# Substitutions in an antibody Fv against a HicA family toxin

The target was a type II toxin-antitoxin system HicA family toxin from Planctomycetota.

Target sequence: MKRLSGKDMCRALERKGWRFARIKSSHHIYISPDGLRSVPVPVHGNKTLPIGTQRVFMRQTGLSTADL

Starting Fv, with heavy and light chains each numbered sequentially: VH: EVKLEESGAELVRPGASVTLSCAASGYTFTSYDMHWVKQPPVGGLEWIGTLNPYYGTAAYNQNFKGRATLTADKSSSTAYMELRSLTSEDSAVYYCTRLDLDVEDDEIVRYLDYWGQGTSVTVSS VL: DIQMTQSPSSLSASLGGKVTITCQSSQDIYKNLGWYQHKPGKGPRLLIHYASRLEPDIPSRFSGSGSGRDYSFSISNLEPEDTATYYCLQGYSYPFTFGAGTKLELK

Modelled complex:
């Protein structure tokens, strides 16, 4: 599975119609296209997300490996 | 100190509308979603909906869609809920509450961390 | 929608004793489960988030555990101030849903 930074995750979410809402500390908050979910993407420069965190974000947002 | 200060009790007639307010202080208003919860006199708590105060967008429990409208005024850090076409079933205490988001054990975590004191709405003929 | 089944609906217990309340979700909520205390005339108070994380200033006699669909909440060394209604809430997906509540009375 391609490993993403927080910045990469944000770009992947944007390509799938998620919208940036706000920043809270290091978390970039994104809202789903239907407005039903918000997710707090940790952004620490170009640092790669822990693999477990990336898998959780994919489960919660519906991103597939093809979307990476 | 985070505070959510709700508007005062309302006595209204069936068919009318009411607008409840929730004034936030002690944090950056646009950084947290605001939620609303109903407590009827009998029964438990029911989630009404969520408001993104940054964009002013909202999502609703299907049970309230079309009758509830959530809005915000960024300049006064105040969230609002309008309820329309009131019936006796709308008599309840209504809470505003703040959503916090975090990542714990790699999991996305959502919880309602601060609550207002509640606004009582009584609908009577 | 995710259904939350909370048991029991009411409890009566002695000071100094222990009680346990359970919530079962209709699907995995990945520990997105909070426990709230609610007293008449006040807003609910968050006690525990993420199934087991105690909020600041909440006494350690409150505890929570669980994963998947099955969650528990306990109060030990019961005190008179613990008389309240307790709710679980799933925060995994909208609509957020509460358990039906548990009224706790102390003898």
């Amino acid at each position: 599975m391609k490993r993403l930074s927080g910045k990469d995750m944000c770009r992947a979410l944007e390509r799938k119609g998620w919208r940036f809402a706000r920043i809270k500390s290091s978390h970039h908050i994104y809202i789903s296209p239907d407005g039903l979910r918000s997710v707090p993407v940790p952004v620490h420069g170009n640092k790669t997300l822990p693999i477990g965190t990336q898998r959780v974000f994919m489960r919660q947002t519906g991103l597939s490996t093809a979307d990476l | 100190e985070v505070k959510l200060e709700e508007s005062g009790a309302e006595l209204v007639r069936p068919g009318a509308s009411v607008t409840l307010s929730c004034a936030a202080s002690g944090y950056t208003f646009t950084s947290y979603d605001m939620h609303w919860v109903k407590q009827p006199p009998v029964g438990g708590l029911e989630w009404i909906g969520t408001l993104n105060p940054y964009y002013g967008t909202a999502a609703y429990n299907q049970n309230f869609k079309g009758r509830a409208t959530l809005t915000a005024d960024k300049s006064s850090s105040t969230a609002y809920m309008e309820l329309r076409s009131l019936t006796s079933e709308d008599s309840a205490v209504y809470y505003c509450t703040r959503l916090d988001l975090d990542v714990e054990d790699d999991e996305i975590v959502r919880y309602l961390d601060y609550w207002g004191q509640g606004t009582s709405v009584t609908v009577s003929s | 929608d995710i259904q939350m089944t909370q048991s029991p609906s009411s409890l009566s217990a002695s000071l100094g004793g222990k009680v346990t309340i359970t919530c079962q979700s209709s699907q995995d909520i990945y520990k997105n489960l909070g426990w709230y205390q609610h007293k008449p005339g006040k807003g609910p108070r968050l006690l525990i988030h993420y199934a087991s994380r105690l909020e600041p200033d909440i006494p350690s006699r409150f505890s929570g555990s669980g994963s998947g669909r099955d969650y528990s909440f306990s109060i030990s060394n019961l005190e008179p101030e613990d008389t309240a209604t307790y709710y679980c809430l799933q925060g995994y997906s909208y609509p957020f849903t509460f358990g039906a509540g548990t009224k706790l009375e102390l003898k």

All structures and effects on binding described here were computed from predicted models of the interface, and none was measured.

## Heavy Arg110Thr

With heavy Arg110Thr, the Fv was predicted to bind more loosely than the starting design. The arginine, in CDR-H3, had formed hydrogen bonds with target Gln60 and the backbone of target Ser38, whereas threonine made no lasting contact, probably for lack of reach. The hydrogen bonds from heavy Asp33 to target Ser38 and from heavy Glu107 to target Gln60 also disappeared. The starting design remained the current lead.

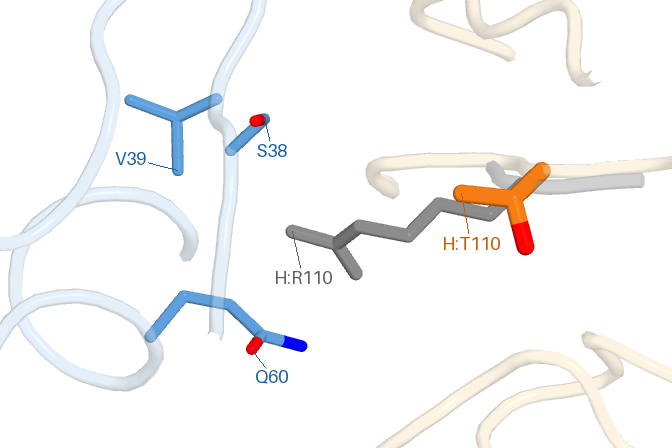
Heavy Arg110Thr beside target Ser38, Val39 and Gln60, with the old side chain in gray, the new one in orange and target residues in blue. In every panel, a dashed line is a polar contact in that particular model; the text counts only contacts that most of the models share.

## Heavy Tyr54Val

Heavy Tyr54Val helped predicted binding. In CDR-H2, tyrosine had only grazed target Ala21, and valine lightly brushed target Ala21 and Arg22. Elsewhere, heavy Glu107 settled against target Val56, while the backbone of heavy Leu101 lost a hydrogen bond to target Lys24. These small shifts did not clearly explain the gain. The mutant became the current lead.

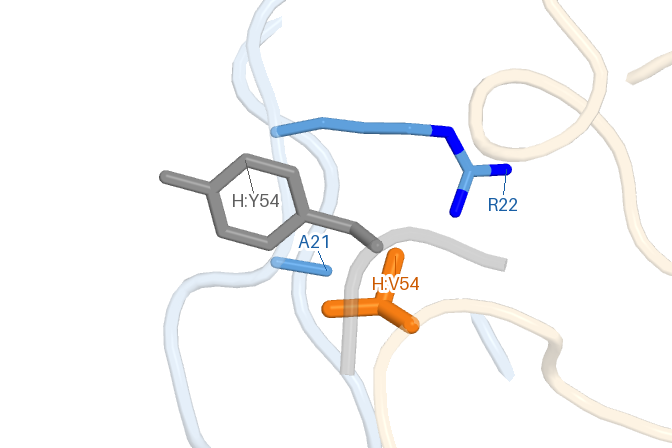
Heavy Tyr54Val beside target Ala21 and Arg22.

## Heavy Asp100Asn + heavy Ile108Met + light Tyr30Ser

When heavy Asp100Asn + heavy Ile108Met + light Tyr30Ser was applied, predicted binding fell sharply. Removing the charge at heavy position 100 in CDR-H3 reduced a salt bridge with target Lys24 to a hydrogen bond. In the same loop, methionine kept the isoleucine's contacts with target Val39, Pro40, Phe57 and Gln60 but missed Val56. In CDR-L1, serine gave up the tyrosine's packing against target Arg59. Heavy Arg110 also lost its hydrogen bonds to the target. No single substitution could be blamed, and none was kept.

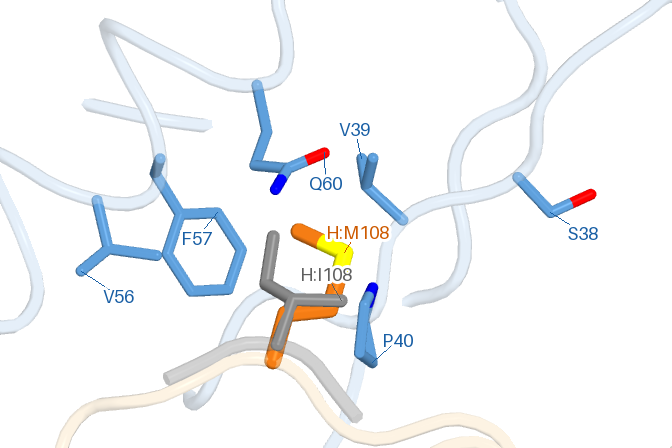
Heavy Ile108Met among target Val39, Pro40, Val56, Phe57 and Gln60.

## Heavy Ser31Gly + heavy Arg110Val + light Tyr92Phe

The mutant carrying heavy Ser31Gly + heavy Arg110Val + light Tyr92Phe was predicted to bind far more loosely. It could not be placed reliably on the target, so its contacts were unknown. In the current lead, the backbone of heavy Ser31 hydrogen-bonded to target Arg22, heavy Arg110 to target Ser38 and Gln60, and the side chain of light Tyr92 to target Arg59. Valine and phenylalanine lack the polar groups for such side-chain bonds, which may have contributed. The mutant was discarded.

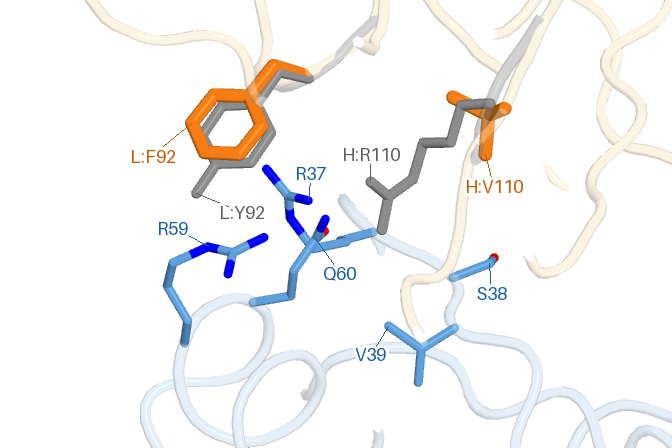
Heavy Arg110Val and light Tyr92Phe, laid onto the earlier design's pose, near target Arg37, Ser38, Arg59 and Gln60.

## Heavy Ser31Asp

Heavy Ser31Asp improved modelled binding. This CDR-H1 position kept its backbone hydrogen bond to target Arg22, and the aspartate now also rested against target Lys24. A negative charge plausibly suited these basic neighbours, although it formed no salt bridge. The substitution joined heavy Tyr54Val in the current lead.

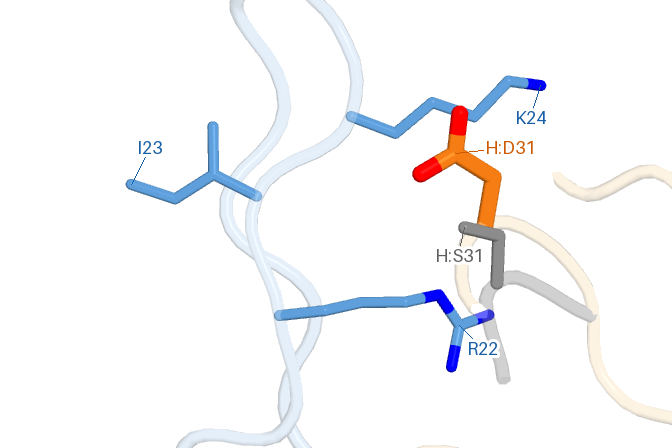
Heavy Ser31Asp beside target Arg22, Ile23 and Lys24.

## Light Tyr92Glu

When light Tyr92Glu was introduced, predicted binding stayed about level. The CDR-L3 tyrosine had hydrogen-bonded to target Arg59 and lain against target Gln60. Glutamate made a salt bridge with the former and a hydrogen bond with the latter, but heavy Glu107 lost its own bond to target Gln60. The gains, including new packing at target Leu36 and Arg37, apparently only balanced the losses. The current lead was unchanged.

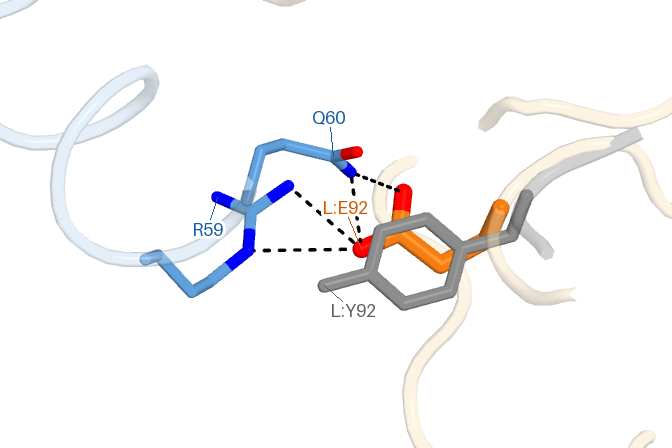
Light Tyr92Glu beside target Arg59 and Gln60.

## Heavy Asp33Asn + heavy Leu101Phe + light Tyr92Glu

With heavy Asp33Asn + heavy Leu101Phe + light Tyr92Glu, the Fv was expected to bind more loosely. In CDR-H1, asparagine traded the salt bridge with target Arg22 for a hydrogen bond to the backbone of target Gly35. Heavy Asp31 took over that bridge, while heavy Tyr32 lost hold of target Lys24. In CDR-H3, phenylalanine covered target Ile29, Ser38 and Pro40 as leucine had, and light Glu92 again paired with target Arg59. Since the light substitution had been neutral alone, the heavy ones were the likelier cause. None was carried forward.

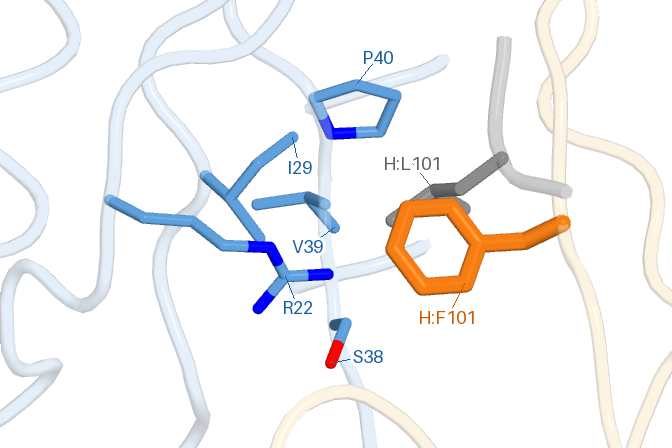
Heavy Leu101Phe near target Arg22, Ile29, Ser38 and Pro40.

## Heavy Tyr55Val + heavy Val103Leu + light Tyr94Leu

Heavy Tyr55Val + heavy Val103Leu + light Tyr94Leu strengthened predicted binding. In CDR-H2, heavy Val55 kept contact with target Ala21 but gave up the tyrosine's packing against target Arg19 and Phe20 and its hydrogen bond to the Phe20 backbone. In CDR-H3, where valine had touched only target Phe57, heavy Leu103 also reached target His27, Pro40 and Pro42. Light Leu94 in CDR-L3 lay against target Leu36, as tyrosine had. The gain belonged to the combination, and all three substitutions entered the current lead.

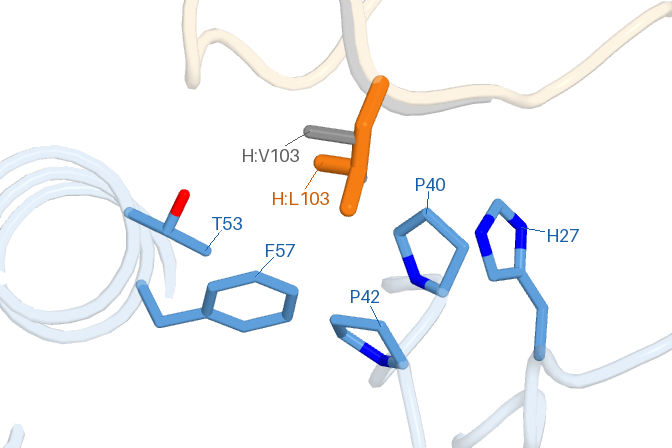
Heavy Val103Leu among target His27, Pro40, Pro42 and Phe57.

## Heavy Arg110Tyr

Once heavy Arg110Tyr was applied, computed binding dropped steeply. Tyrosine preserved the hydrogen bond to the backbone of target Ser38 but not the one to target Gln60, and heavy Leu101 slipped off target Ile29. The arginine had sat close to the like charge of target Arg37, yet its long, branched hydrogen-bond donor seemed worth more than any relief from repulsion. The current lead kept its arginine.

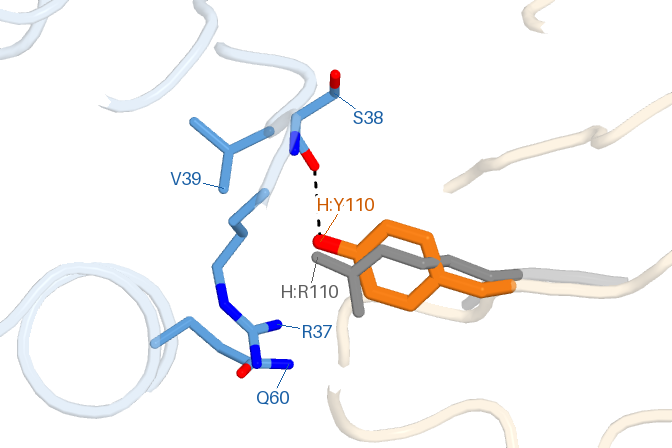
Heavy Arg110Tyr beside target Arg37, Ser38 and Gln60.

## Light Leu94Gly

The light Leu94Gly mutant was predicted to bind much like the current lead. Leucine's packing against target Leu36 gave way to a hydrogen bond between the two backbones, and heavy Trp47 came into contact with that same target residue. Farther away, the backbone of heavy Ile108 bonded to target Gln60, while heavy Val55 left target Ala21. Such compensation may have made the side chain dispensable. The substitution was not adopted.

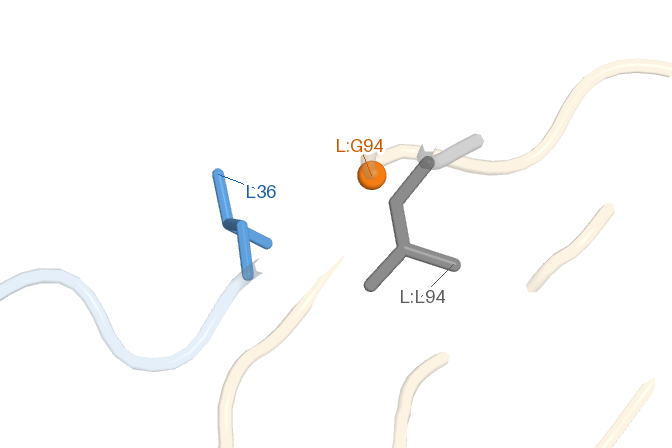
Light Leu94Gly beside target Leu36.

## Heavy Ile108Leu

Heavy Ile108Leu hurt predicted binding badly. Isoleucine had nestled among target Val39, Pro40, Val56, Phe57 and Gln60, where a strand meets a helix, and leucine retained only Pro40 and Gln60 of that set. Heavy Leu103 also lost contact with target His27 and Pro40. Leucine and isoleucine are isomers that differ in where they branch, so this site appeared to select for shape as well as hydrophobicity. Isoleucine was retained.

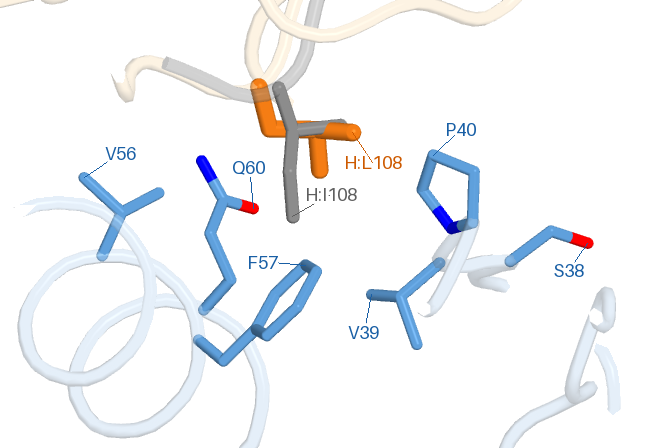
Heavy Ile108Leu among target Val39, Pro40, Val56, Phe57 and Gln60.

## Heavy Asp33Pro + heavy Arg110Tyr + light Leu94Tyr

When heavy Asp33Pro + heavy Arg110Tyr + light Leu94Tyr was introduced, predicted binding went down. Proline made no stable contact where aspartate had paired with target Arg22, and heavy Asp31 again took up the bridge. Heavy Tyr110 leaned on target Arg37 and bonded to the backbone of target Ser38 but missed target Gln60. Light Tyr94 kept the packing against target Leu36 and added a hydrogen bond to its backbone. The loss was milder than with heavy Arg110Tyr alone, suggesting partial compensation, but the current lead stood.

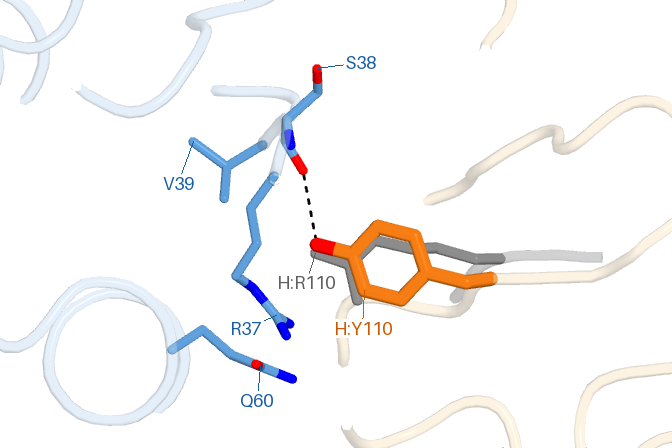
Heavy Arg110Tyr near target Arg37, Ser38, Val39 and Gln60.

## Heavy Leu101Val

With heavy Leu101Val, the Fv was modelled as binding far more loosely. Leucine had stretched across target Ile29, Ser38, Val39 and Pro40, all on strands, whereas valine reached only the proline. Heavy Asp31 also lost its packing against target Lys24. Although hydrophobic, valine was probably too short to cover this surface. The mutant was set aside.

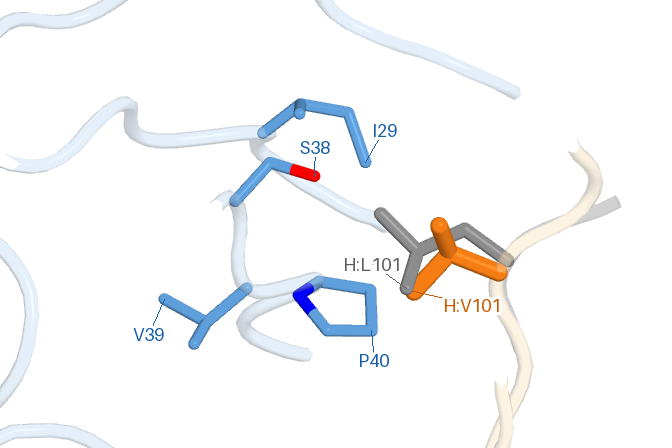
Heavy Leu101Val beside target Ile29, Ser38, Val39 and Pro40.

## Heavy Ile108Asp

Heavy Ile108Asp severely weakened predicted binding. No trustworthy arrangement of the complex emerged, so new contacts could not be assigned. In the isoleucine's place, a carboxylate would have faced target Val39, Pro40, Val56 and Phe57, and stripping water from a charge in such nonpolar surroundings was likely to be costly. The current lead was kept.

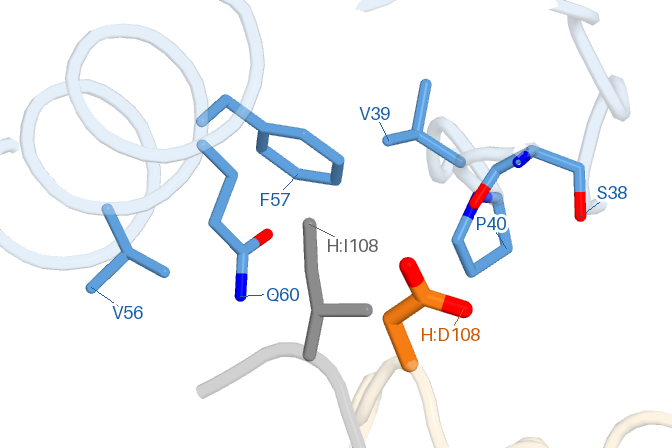
Heavy Ile108Asp shown with target Val39, Pro40, Val56, Phe57 and Gln60.

## Heavy Leu101Asn

When heavy Leu101Asn was applied, expected binding fell a long way. Asparagine hydrogen-bonded to target Ser38 and still touched target Pro40, but it no longer covered target Ile29 or Val39. The backbone of light Tyr92 also lost its bond to target Arg37. As with valine, the loss of nonpolar coverage seemed to matter, and a new hydrogen bond did not repay it. Leucine stayed.

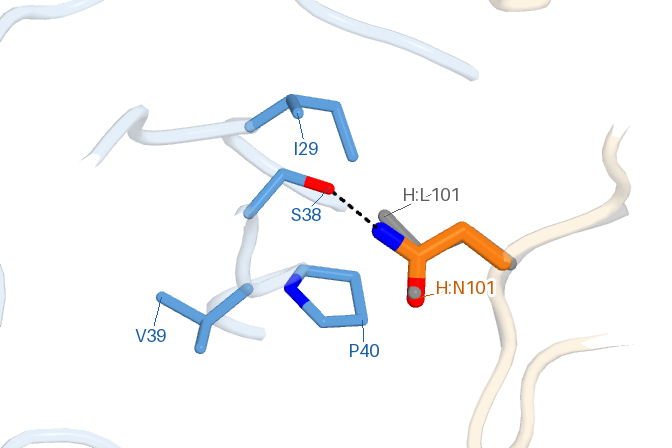
Heavy Leu101Asn beside target Ile29, Ser38, Val39 and Pro40.

## Heavy Ala59Val

The heavy Ala59Val mutant was predicted to bind about as tightly as the current lead. The CDR-H2 alanine had fitted against Gly35 and Leu36 in a target loop, while the larger valine merely skimmed the glycine. Light Tyr92, Ser93 and Leu94 gained contacts around target Leu36 and Arg37, as heavy Asn52, Val55 and Asp106 lost packing elsewhere. The interface seemed to have shifted without net benefit, and alanine was retained.

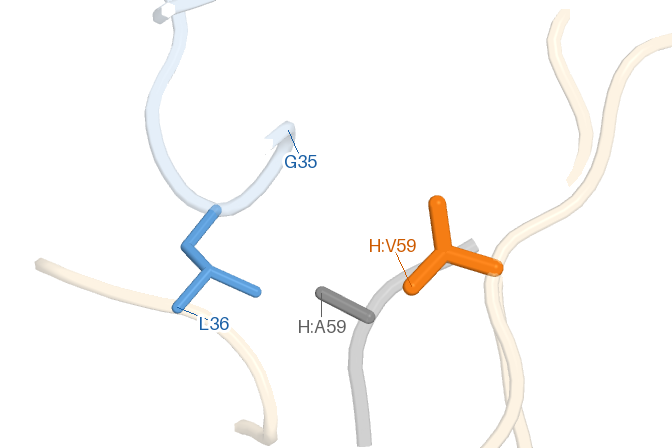
Heavy Ala59Val beside target Gly35 and Leu36.

## Heavy Leu103Val

Heavy Leu103Val, a return to the starting residue, left predicted binding essentially unchanged. Valine kept target Phe57 but lost target His27, Pro40 and Pro42. Leucine's wider contacts therefore seemed to add little, and the earlier joint gain may have owed more to heavy Tyr55Val or light Tyr94Leu, neither of which was tested alone. The current lead kept leucine.

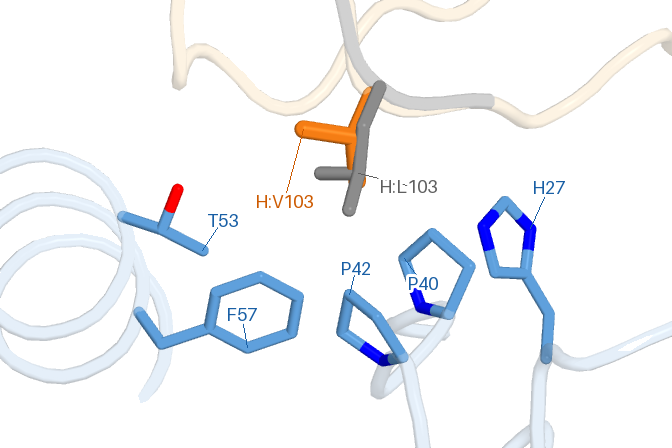
Heavy Leu103Val among target His27, Pro40, Pro42 and Phe57.

## Heavy Asp33Asn

When heavy Asp33Asn was made on its own, predicted binding dropped sharply. The salt bridge with target Arg22 vanished, and asparagine found no stable partner. Neighbouring heavy Asp31 and Tyr32 also lost their contacts with target Lys24. Because asparagine closely matches aspartate in size, the charge was probably what held this part of CDR-H1 against the target. The substitution was rejected.

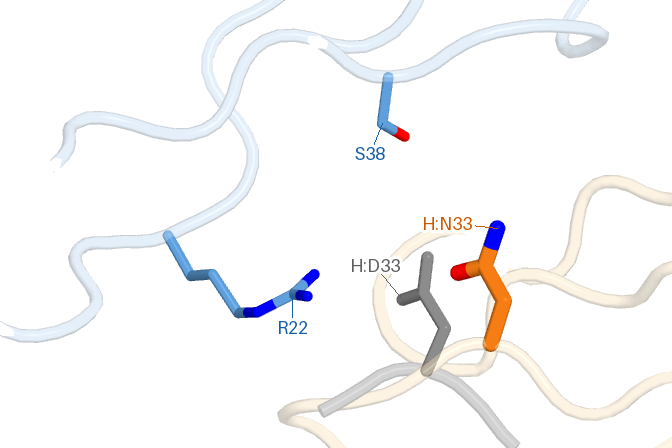
Heavy Asp33Asn beside target Arg22 and Ser38.

## The final design and what the target wanted

The best design carried heavy Ser31Asp + heavy Tyr54Val + heavy Tyr55Val + heavy Val103Leu + light Tyr94Leu. It was predicted to bind far better than the starting Fv, with a confidently modelled interface.

Final sequence: VH: EVKLEESGAELVRPGASVTLSCAASGYTFTDYDMHWVKQPPVGGLEWIGTLNPVVGTAAYNQNFKGRATLTADKSSSTAYMELRSLTSEDSAVYYCTRLDLDLEDDEIVRYLDYWGQGTSVTVSS VL: DIQMTQSPSSLSASLGGKVTITCQSSQDIYKNLGWYQHKPGKGPRLLIHYASRLEPDIPSRFSGSGSGRDYSFSISNLEPEDTATYYCLQGYSLPFTFGAGTKLELK

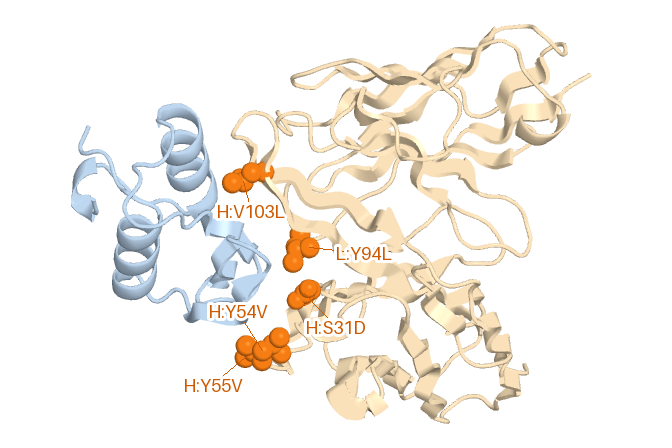
The whole final complex, with the target in pale blue, the binder in pale orange and the side chains that differ from the start as orange spheres.

The predictions favored a closely fitted CDR-H3: isoleucine at heavy position 108 between the target's strand and helix, leucine at heavy 101 across target Ile29, Val39 and Pro40, and arginine at heavy 110 linking target Ser38 and Gln60. They also favored acidic side chains facing target Arg22 and Lys24, with aspartate at heavy 33 and 31. Heavy Asp100 fitted that pattern, although it was never changed alone.

In CDR-H2, valine was preferred to tyrosine at heavy 54, while valine at heavy 55 was supported only as part of a combination. Heavy 59 and 103 and light 92 and 94 tolerated the single substitutions tried there.

The changes to avoid, according to the predictions, were altered branching or a negative charge at heavy 108, a shorter or polar side chain at heavy 101, replacement of heavy Arg110, and loss of the charge at heavy 33. At these positions, even substitutions that looked conservative could carry a large predicted cost.